A surface that mixes hydrocarbon with acidic side chains poses two problems for a binder: the nonpolar groups must be covered closely, while the carboxylates must keep access to water or find polar partners. The site considered here, on an FeS cluster biogenesis domain-containing protein, is such a surface, built from strands, part of a helix and a loop.

Target sequence: MKCKITRNAAKVLKRELDKEENKDKKLRVLVTHAHGDHAHYGLDLDTPKENDVIVTTDKEIDVILEAGQPFLDGVKIDYLYFPEEGFVITNPSQGNHGDH

Starting binder, a 124-residue nanobody: QVQLVESGGGSVQAGGSLRLSCAASGSISSFKSLAWFRQAPGKGREGVAVIGKGTFYGDAVKGRFTISQDNAKNTLYLQMNSLKPEDTAMYYCAANRLPGPSLDIDDYPGYLYWGQGTQVTVSS

Predicted starting complex, target first:
Amino acid sequence: MKCKITRNAAKVLKRELDKEENKDKKLRVLVTHAHGDHAHYGLDLDTPKENDVIVTTDKEIDVILEAGQPFLDGVKIDYLYFPEEGFVITNPSQGNHGDH
Amino acid sequence: QVQLVESGGGSVQAGGSLRLSCAASGSISSFKSLAWFRQAPGKGREGVAVIGKGTFYGDAVKGRFTISQDNAKNTLYLQMNSLKPEDTAMYYCAANRLPGPSLDIDDYPGYLYWGQGTQVTVSS
């Protein structure tokens, strides 16, 4: 499974993951809702579970993905400051371009 | 596993006040975003207030409602003043461990932890 984190997202995530309260946690990407060929995604800080795959990104951030969930393979995590500040999660490999 | 439980709802006359509480079973300080949403009958769920990096309010409640948290009591609050019949709805607290969620329920990242709601009814 593949996962990508942009430079902007990595800065925000590293700040949160470096906190003492999160020292044993990793980033989790999850599917909150799926309809047809589109998915909505969640981000959480969590510990790995039995059916999880851990992917190390090129930003040196480990990501927890549920094994066997095709909407999670190829997810891209970005952080935008404009027009509204927040994370944006897309999956270009599944035809999901993100909701605009 | 975190549970969120709302309380403080009820019936009130227009112009009245209520304070909603949301109790967390875990440490509320571990959340980077905390919010109140509401849903009126036959309508979608809409954002009321968010406390996180900053504090934000929906236009319909700005100046009348105040969101706050008390980490020692593990509780999120919504002080609702100058209530109007249009404020009648089921009120939900919501939380996320990461910064950045907005008032729009459809914006991502969405809130992952939700309470079951408390009813507020404002009579004219």
């Amino acid at each position: 499974m593949k996962c990508k984190i942009t430079r902007n997202a990595a800065k925000v995530l590293k700040r949160e993951l470096d906190k003492e309260e999160n020292k044993d946690k990793k980033l989790r990407v999850l599917v909150t809702h799926a309809h047809g060929d589109h998915a909505h995604y969640g981000l959480d800080l969590d510990t790995p579970k039995e059916n999880d795959v851990i992917v190390t990104t090129d930003k040196e951030i480990d990501v927890i993905l549920e094994a066997g969930q095709p909407f999670l393979d190829g997810v891209k995590i970005d952080y935008l400051y404009f027009p509204e500040e927040g994370f944006v999660i897309t999956n270009p490999s599944q035809g999901n371009h993100g909701d605009h | 596993q975190v549970q969120l439980v709302e309380s403080g709802g009820g019936s009130v006359q227009a112009g009245g006040s209520l304070r909603l509480s949301c109790a967390a079973s875990g440490s509320i300080s571990s959340f980077k975003s905390l919010a109140w949403f509401r849903q009126a009958p036959g309508k979608g769920r809409e954002g009321v207030a968010v406390i996180g990096k900053g504090t934000f309010y929906g236009d319909a409640v700005k100046g009348r409602f105040t969101i706050s948290q008390d980490n020692a009591k593990n509780t999120l609050y919504l002080q609702m003043n100058s209530l109007k019949p249009e404020d009648t709805a089921m009120y939900y607290c919501a939380a996320n461990r990461l910064p950045g969620p907005s008032l729009d329920i459809d914006d991502y990242p969405g809130y992952l932890y939700w309470g079951q709601g408390t009813q507020v009814t404002v009579s004219s």

Residues are numbered sequentially along each chain, without an antibody numbering scheme. All structures and changes in binding were computed, and none was measured. Each variant was made from, and compared with, the best design so far, called the template.

## Variant 1: L98F/S102P/P109K

Three mutations were made in the binder's CDR3 loop. Leu98 had packed against target Leu13, Glu16, Leu43, Leu45 and Phe87, Ser102 had hydrogen-bonded to target Glu84, and Pro109 had no steady partner. The predicted effect was strongly positive, and this variant became the template.

Phe98 kept the leucine's contacts and added target Leu27 and Asp44. Pro102 rested on Glu84, while Lys109 made a backbone hydrogen bond to target Thr32 and lay against His33 and His40. Binder Pro101 also gained contacts with target Glu84, Glu85 and Gly86. Fuller hydrophobic packing and a better-seated loop may both have helped, but this comparison could not separate the mutations.

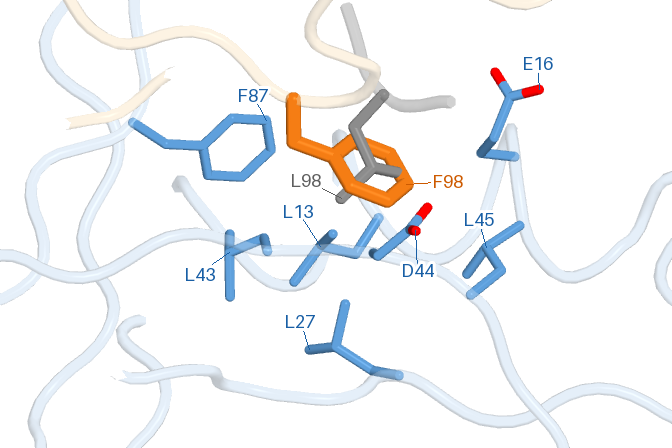
L98F is shown with the old side chain in gray, the new one in orange, and target residues including Leu13, Leu43, Leu45 and Phe87 in blue. Each close-up shows one of several predicted models, with close polar atoms joined by dashes; some don't hold up in repeat predictions, and the text doesn't count them.

## Variant 2: G52A

Gly52 in CDR2, which had no steady target contact, became alanine. The predicted effect was positive, and the mutation was carried forward. Ala52 made no steady contact either, so any benefit was presumably indirect, perhaps through a less flexible backbone.

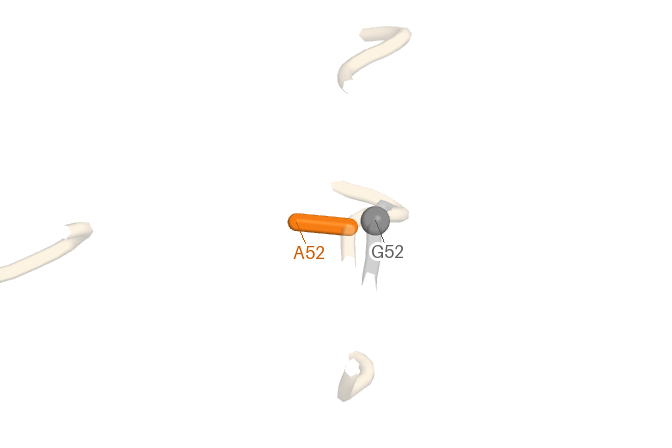
G52A is shown, with no target residue close enough to draw.

## Variant 3: G110V

Valine replaced binder Gly110, which had grazed target Thr32 and Tyr41. The predicted effect was strongly negative. Val110 only brushed target His100, and binder Leu103 lost contact with Glu84. A branched residue may have fitted poorly into this otherwise unchanged loop.

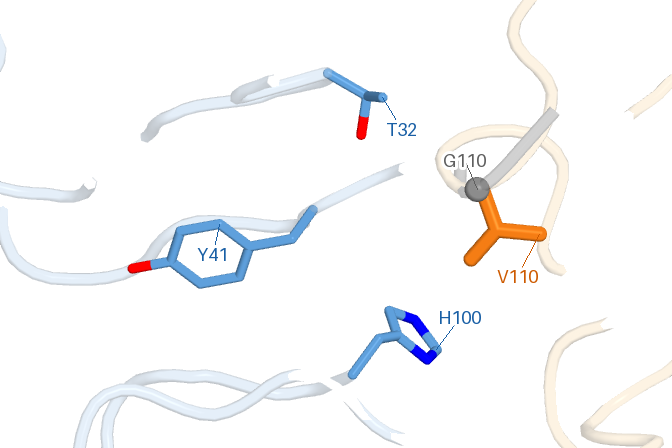
G110V is shown with target Thr32, Tyr41 and His100.

## Variant 4: R97K/P101Y/Y113L

Binder Arg97 had formed a salt bridge with target Asp44 and touched Leu45. Pro101 had covered target Glu84, Glu85, Gly86 and Val88, and Tyr113 had packed against Asp44 and hydrogen-bonded to it. Replacing all three had a large negative predicted effect. The binder could not be placed reliably on the target, so no new contacts could be assigned and no single mutation blamed.

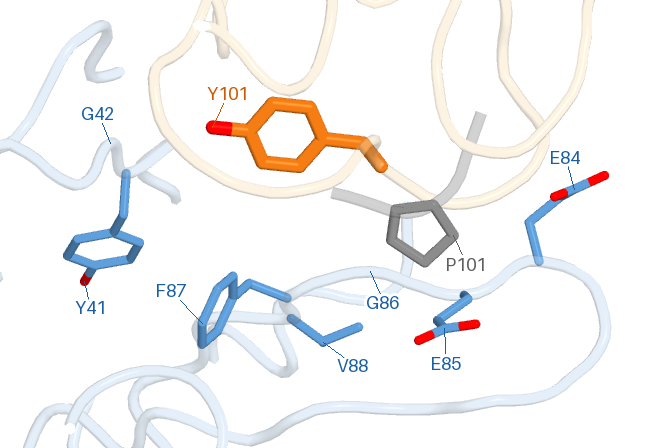
P101Y is shown with target Tyr41, Gly42 and Glu84 through Val88.

## Variant 5: L112V

Binder Leu112, which lay against target Leu30, Gly42 and Asp44, was shortened to valine. A strongly positive predicted effect made this the new template. Val112 kept the same partners, while binder Lys53 stopped packing against Glu85. The contacts did not explain the gain, although a compact side chain may sit more easily against these strands.

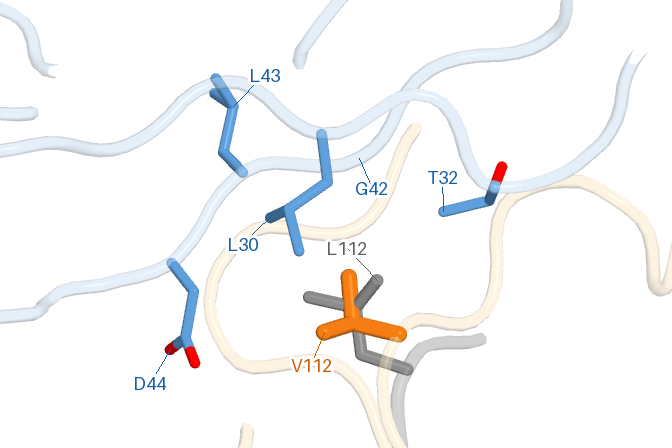
L112V is shown with target Leu30, Thr32, Gly42, Leu43 and Asp44.

## Variant 6: F56Y

A hydroxyl was added to Phe56, a CDR2 residue without a steady target partner. The predicted effect was about neutral, and the template was retained. Tyr56 likewise found no partner, which probably explains the indifference.

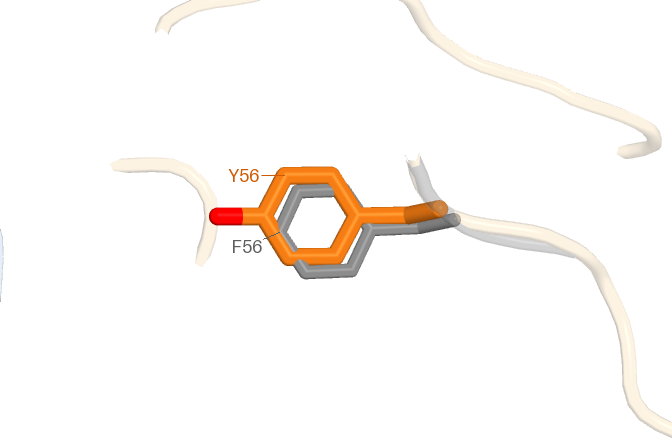
F56Y is shown, with no target residue within drawing range.

## Variant 7: G100K

Binder Gly100, in faint contact with target Glu85, Gly86 and Phe87, became lysine. The predicted effect was sharply negative. Lys100 made only the same faint contacts. Binder Pro99 gained packing against Phe87, but Lys32 lost its salt bridge to target Glu16, and Pro101 left Glu85. With the rest of CDR3 unchanged, accommodating a side chain may have displaced the loop.

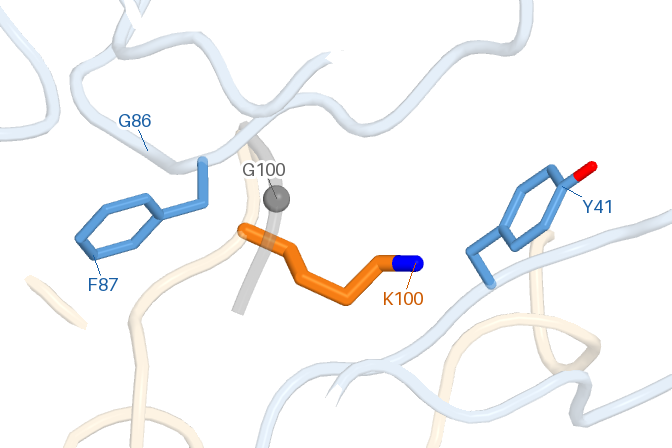
G100K is shown with target Tyr41, Gly86 and Phe87.

## Variant 8: G100L

The same glycine, skimming target Glu85 through Phe87, was changed to leucine. This too had a large negative predicted effect. Leu100 packed against target Phe87 and Ile89, and binder Pro99 against Phe87, but Pro101 lost Glu85 and Arg97 approached the like-charged target Lys25. The added hydrophobic contact apparently did not repay the rearrangement.

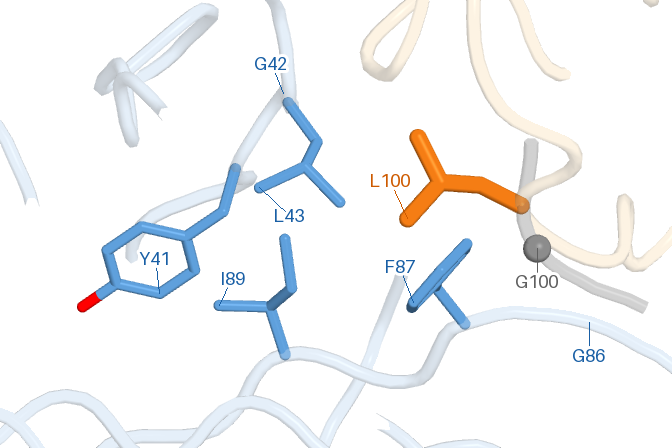
G100L is shown with target residues including Tyr41, Phe87 and Ile89.

## Variant 9: S33V/L103S/D107N

Of these three binder residues, only Leu103 had a steady partner, target Glu84. Together the mutations had a negative predicted effect. Ser103 hydrogen-bonded to Glu84, Asn107 grazed target His40, and Val33 made no steady contact. Binder Arg97 lost Leu45 and Pro101 lost Glu85, suggesting a looser fit that could not be traced to one mutation.

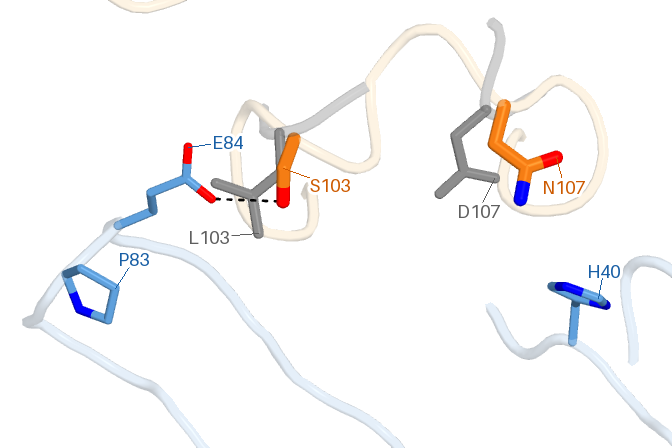
L103S/D107N is shown with target His40, Pro83 and Glu84.

## Variant 10: K32N/F98V/P99Y

Binder Lys32 had been salt-bridged to target Glu16, Phe98 had occupied the patch around Leu13, Leu43, Leu45 and Phe87, and Pro99 had shared a backbone hydrogen bond with Phe87. The predicted effect of replacing them was strongly negative.

Asn32 made a hydrogen bond to Glu16, Val98 no longer reached Leu13 or Glu16, and Tyr99 packed against Phe87 without the backbone bond. Binder Pro101 lost Glu84 and Glu85 as Pro102 gained Glu85 and Gly86. The loop seemed to have slipped, and any of the mutations could have contributed.

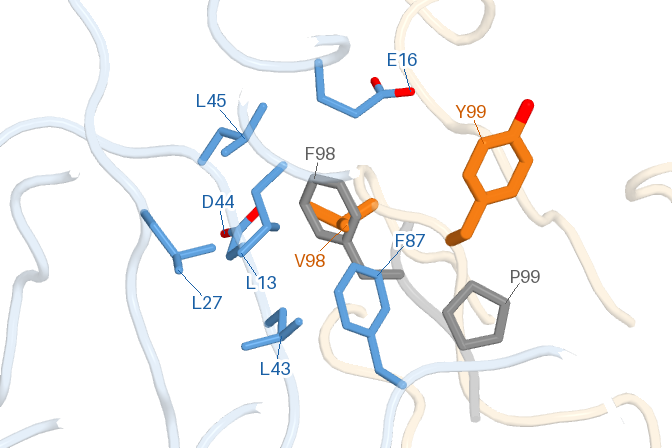
F98V/P99Y is shown with target residues including Leu13, Glu16, Leu45 and Phe87.

## Variant 11: G100S

Serine replaced binder Gly100, which lightly touched target Glu85 through Phe87. The predicted effect was negative. Ser100 grazed those residues and target His100. Binder Pro99 gained packing against Phe87, but Lys32 lost its salt bridge, Pro101 lost Glu85 and Leu103 lost Glu84. Introduced alone, even a small side chain appeared to disturb the loop.

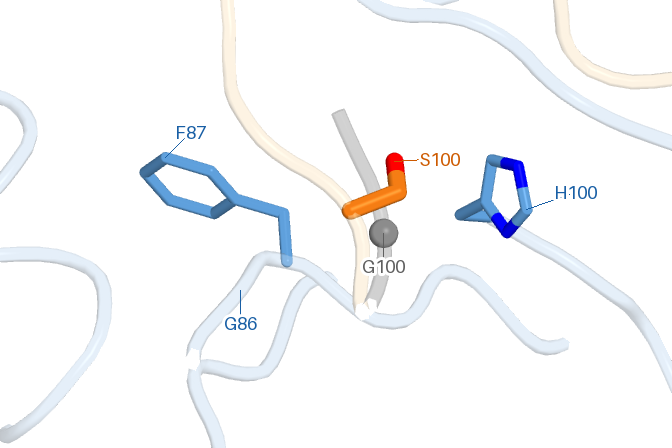
G100S is shown with target Gly86, Phe87 and His100.

## Variant 12: L103R

Binder Leu103, resting on target Glu84, became arginine. The predicted effect was negligible, and leucine was kept. Arg103 only brushed target Leu80 and formed no salt bridge, suggesting that the original contact contributed little.

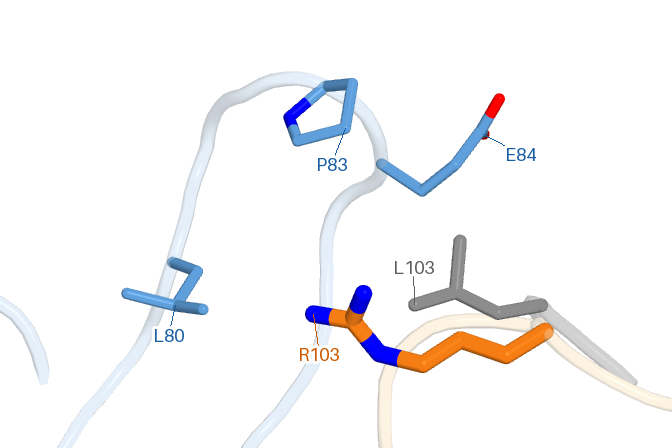
L103R is shown with target Leu80, Pro83 and Glu84.

## Variant 13: Y113N

Asparagine replaced binder Tyr113, which had both packed against and hydrogen-bonded to target Asp44. A negative effect was predicted. Asn113 kept a hydrogen bond but lost the packing, so the ring probably mattered. Elsewhere, binder Gln1 gained a backbone hydrogen bond to target Asp46, Leu103 moved from Glu84 to His100, and Lys32 lost its salt bridge.

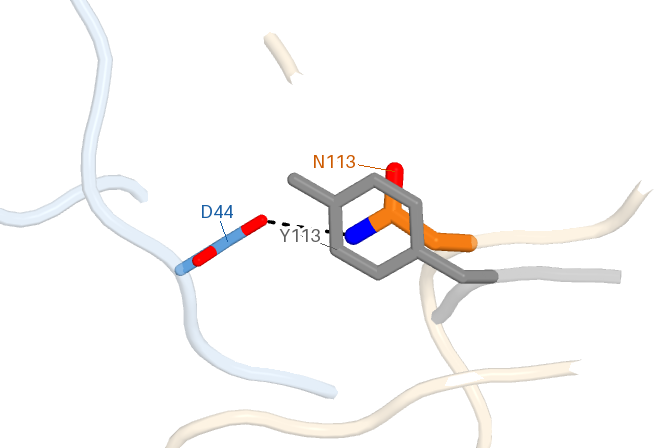
Y113N is shown with target Asp44.

## Variant 14: R97H

Binder Arg97, paired with target Asp44 and touching Leu45, became histidine. The predicted effect was large and negative. His97 offered Asp44 only a hydrogen bond, and binder Pro101 lost Glu84, Glu85 and Val88. Histidine, shorter and mostly uncharged at neutral pH, was probably a poor substitute in the ion pair.

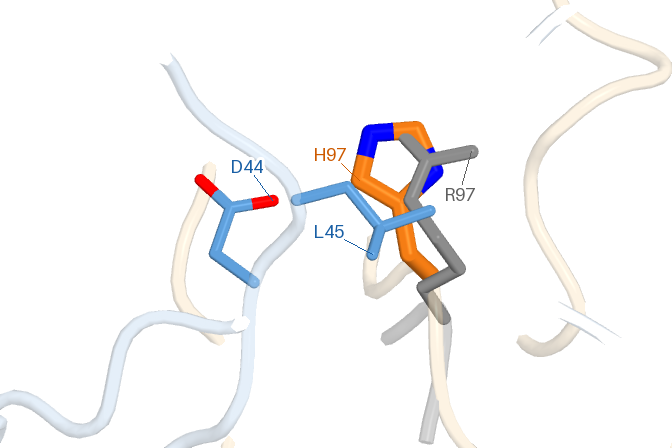
R97H is shown with target Asp44 and Leu45.

## Variant 15: Y111G

The side chain of binder Tyr111, which only skimmed target Thr32, was removed. The predicted effect was strongly negative. Gly111 kept the same marginal contact, leaving no explanation at the interface. The ring may have supported CDR3 internally, or glycine may have made it too flexible.

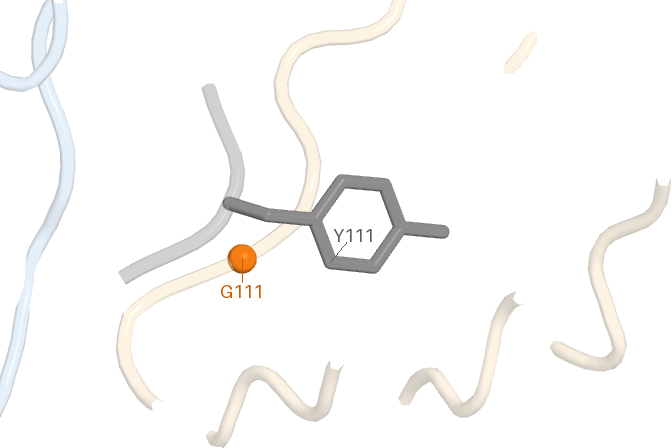
Y111G is shown, with no target residue near enough to draw.

## Variant 16: F98L

Binder Phe98, in contact with target Leu13, Glu16, Leu43, Asp44, Leu45 and Phe87, was returned to leucine. The reversion had a strongly negative predicted effect. Leu98 retained only Glu16, Leu43 and Leu45, binder Pro101 lost Glu84 through Gly86, and Arg97 neared target Lys25. This single mutation isolated the value of phenylalanine, whose broader ring probably filled the patch better.

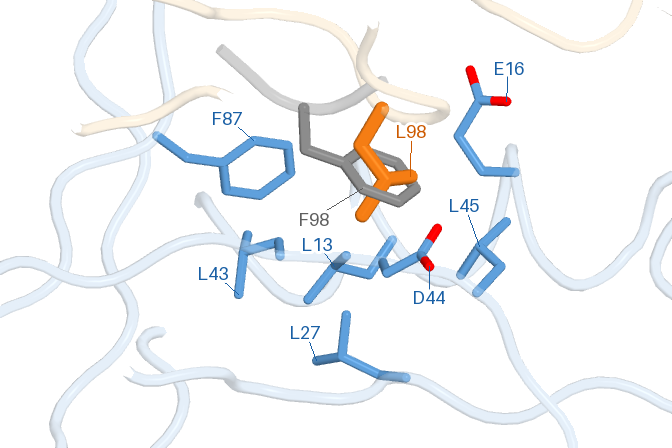
F98L is shown with target residues including Leu13, Leu43, Leu45 and Phe87.

## Variant 17: G100L/I105Y/G110V

Binder Gly100 had grazed target Glu85 through Phe87, Gly110 had grazed Thr32, Tyr41 and Gly42, and Ile105 had no steady partner. The combined predicted effect was about neutral, and the template stayed.

Leu100 lightly touched Glu85 and Gly86, Val110 packed against target His40, and Tyr105 remained without a partner. Binder Leu103 gained a backbone hydrogen bond to Glu84, while Lys32 lost its salt bridge and Pro101 lost Glu85 and Val88. Since G100L and G110V had each been very unfavorable alone, their costs apparently depended on the surrounding loop. The source of the compensation was unresolved.

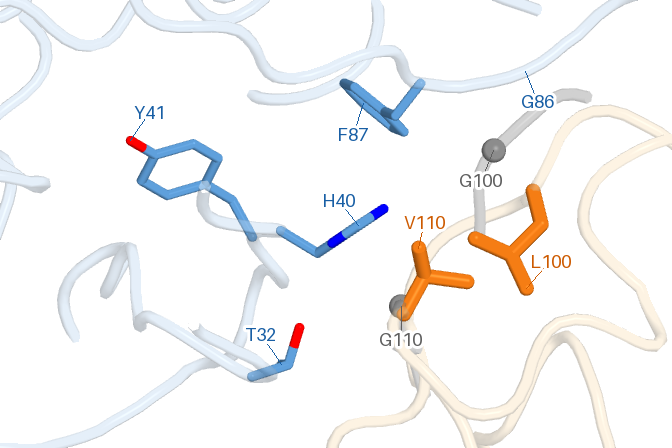
G100L/G110V is shown with target Thr32, His40, Tyr41, Gly86 and Phe87.

## Variant 18: F98M

Methionine replaced binder Phe98 in the patch formed by target Leu13, Leu43, Leu45 and Phe87. A large negative effect was predicted. Met98 reached target Leu27 but lost Leu13 and Asp44. Binder Pro99 exchanged its backbone bond to Phe87 for packing, and Arg97 left Leu45 and approached Lys25. A flexible hydrophobic chain seemed unable to replace the rigid ring.

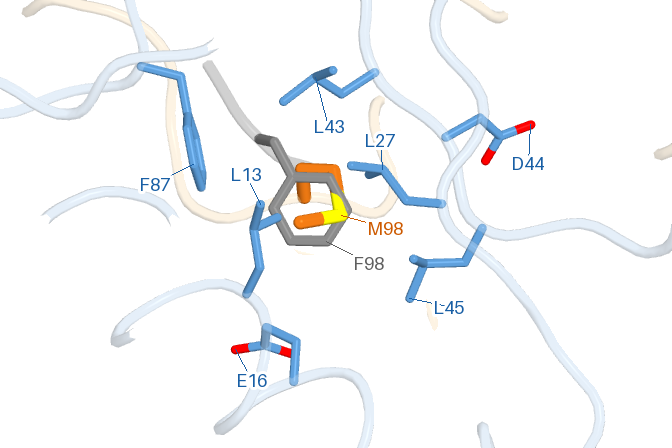
F98M is shown with target residues including Leu13, Leu27, Leu45 and Phe87.

## The final design and what the predictions favor

The best design was variant 5, carrying G52A/L98F/S102P/P109K/L112V. Its predicted binding was far better than that of the starting nanobody, and its interface was modelled with confidence.

Final sequence: QVQLVESGGGSVQAGGSLRLSCAASGSISSFKSLAWFRQAPGKGREGVAVIAKGTFYGDAVKGRFTISQDNAKNTLYLQMNSLKPEDTAMYYCAANRFPGPPLDIDDYKGYVYWGQGTQVTVSS

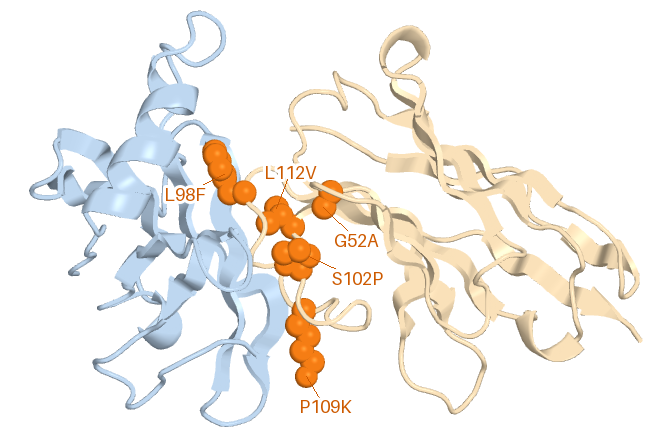
The final complex is shown with the target in pale blue, the binder in pale orange, and side chains that differ from the start as orange spheres.

The predictions favor an interface carried mainly by CDR3, with an aromatic Phe98 against target Leu13, Leu43, Leu45 and Phe87. Beside it, target Asp44 is best served by a long, positive Arg97 and by Tyr113, which supplies both packing and a hydrogen bond. Compact valine is preferred to leucine at binder position 112. Ala52 and Tyr111 are favored despite little or no target contact.

Other modelled contacts were not tested individually. Binder Pro99 bonds to the backbone of target Phe87, Pro101 and Pro102 cover the Glu84 loop, Lys109 lies by Thr32, His33 and His40, and Lys32 and Lys53 pair with Glu16 and Glu85, respectively.

The predictions argue against leucine or methionine at binder position 98, histidine at 97, and loss of the rings at 111 or 113. They also disfavor replacing Gly100 or Gly110 alone, although one combination that changed both was tolerated. F56Y and L103R offered no predicted advantage.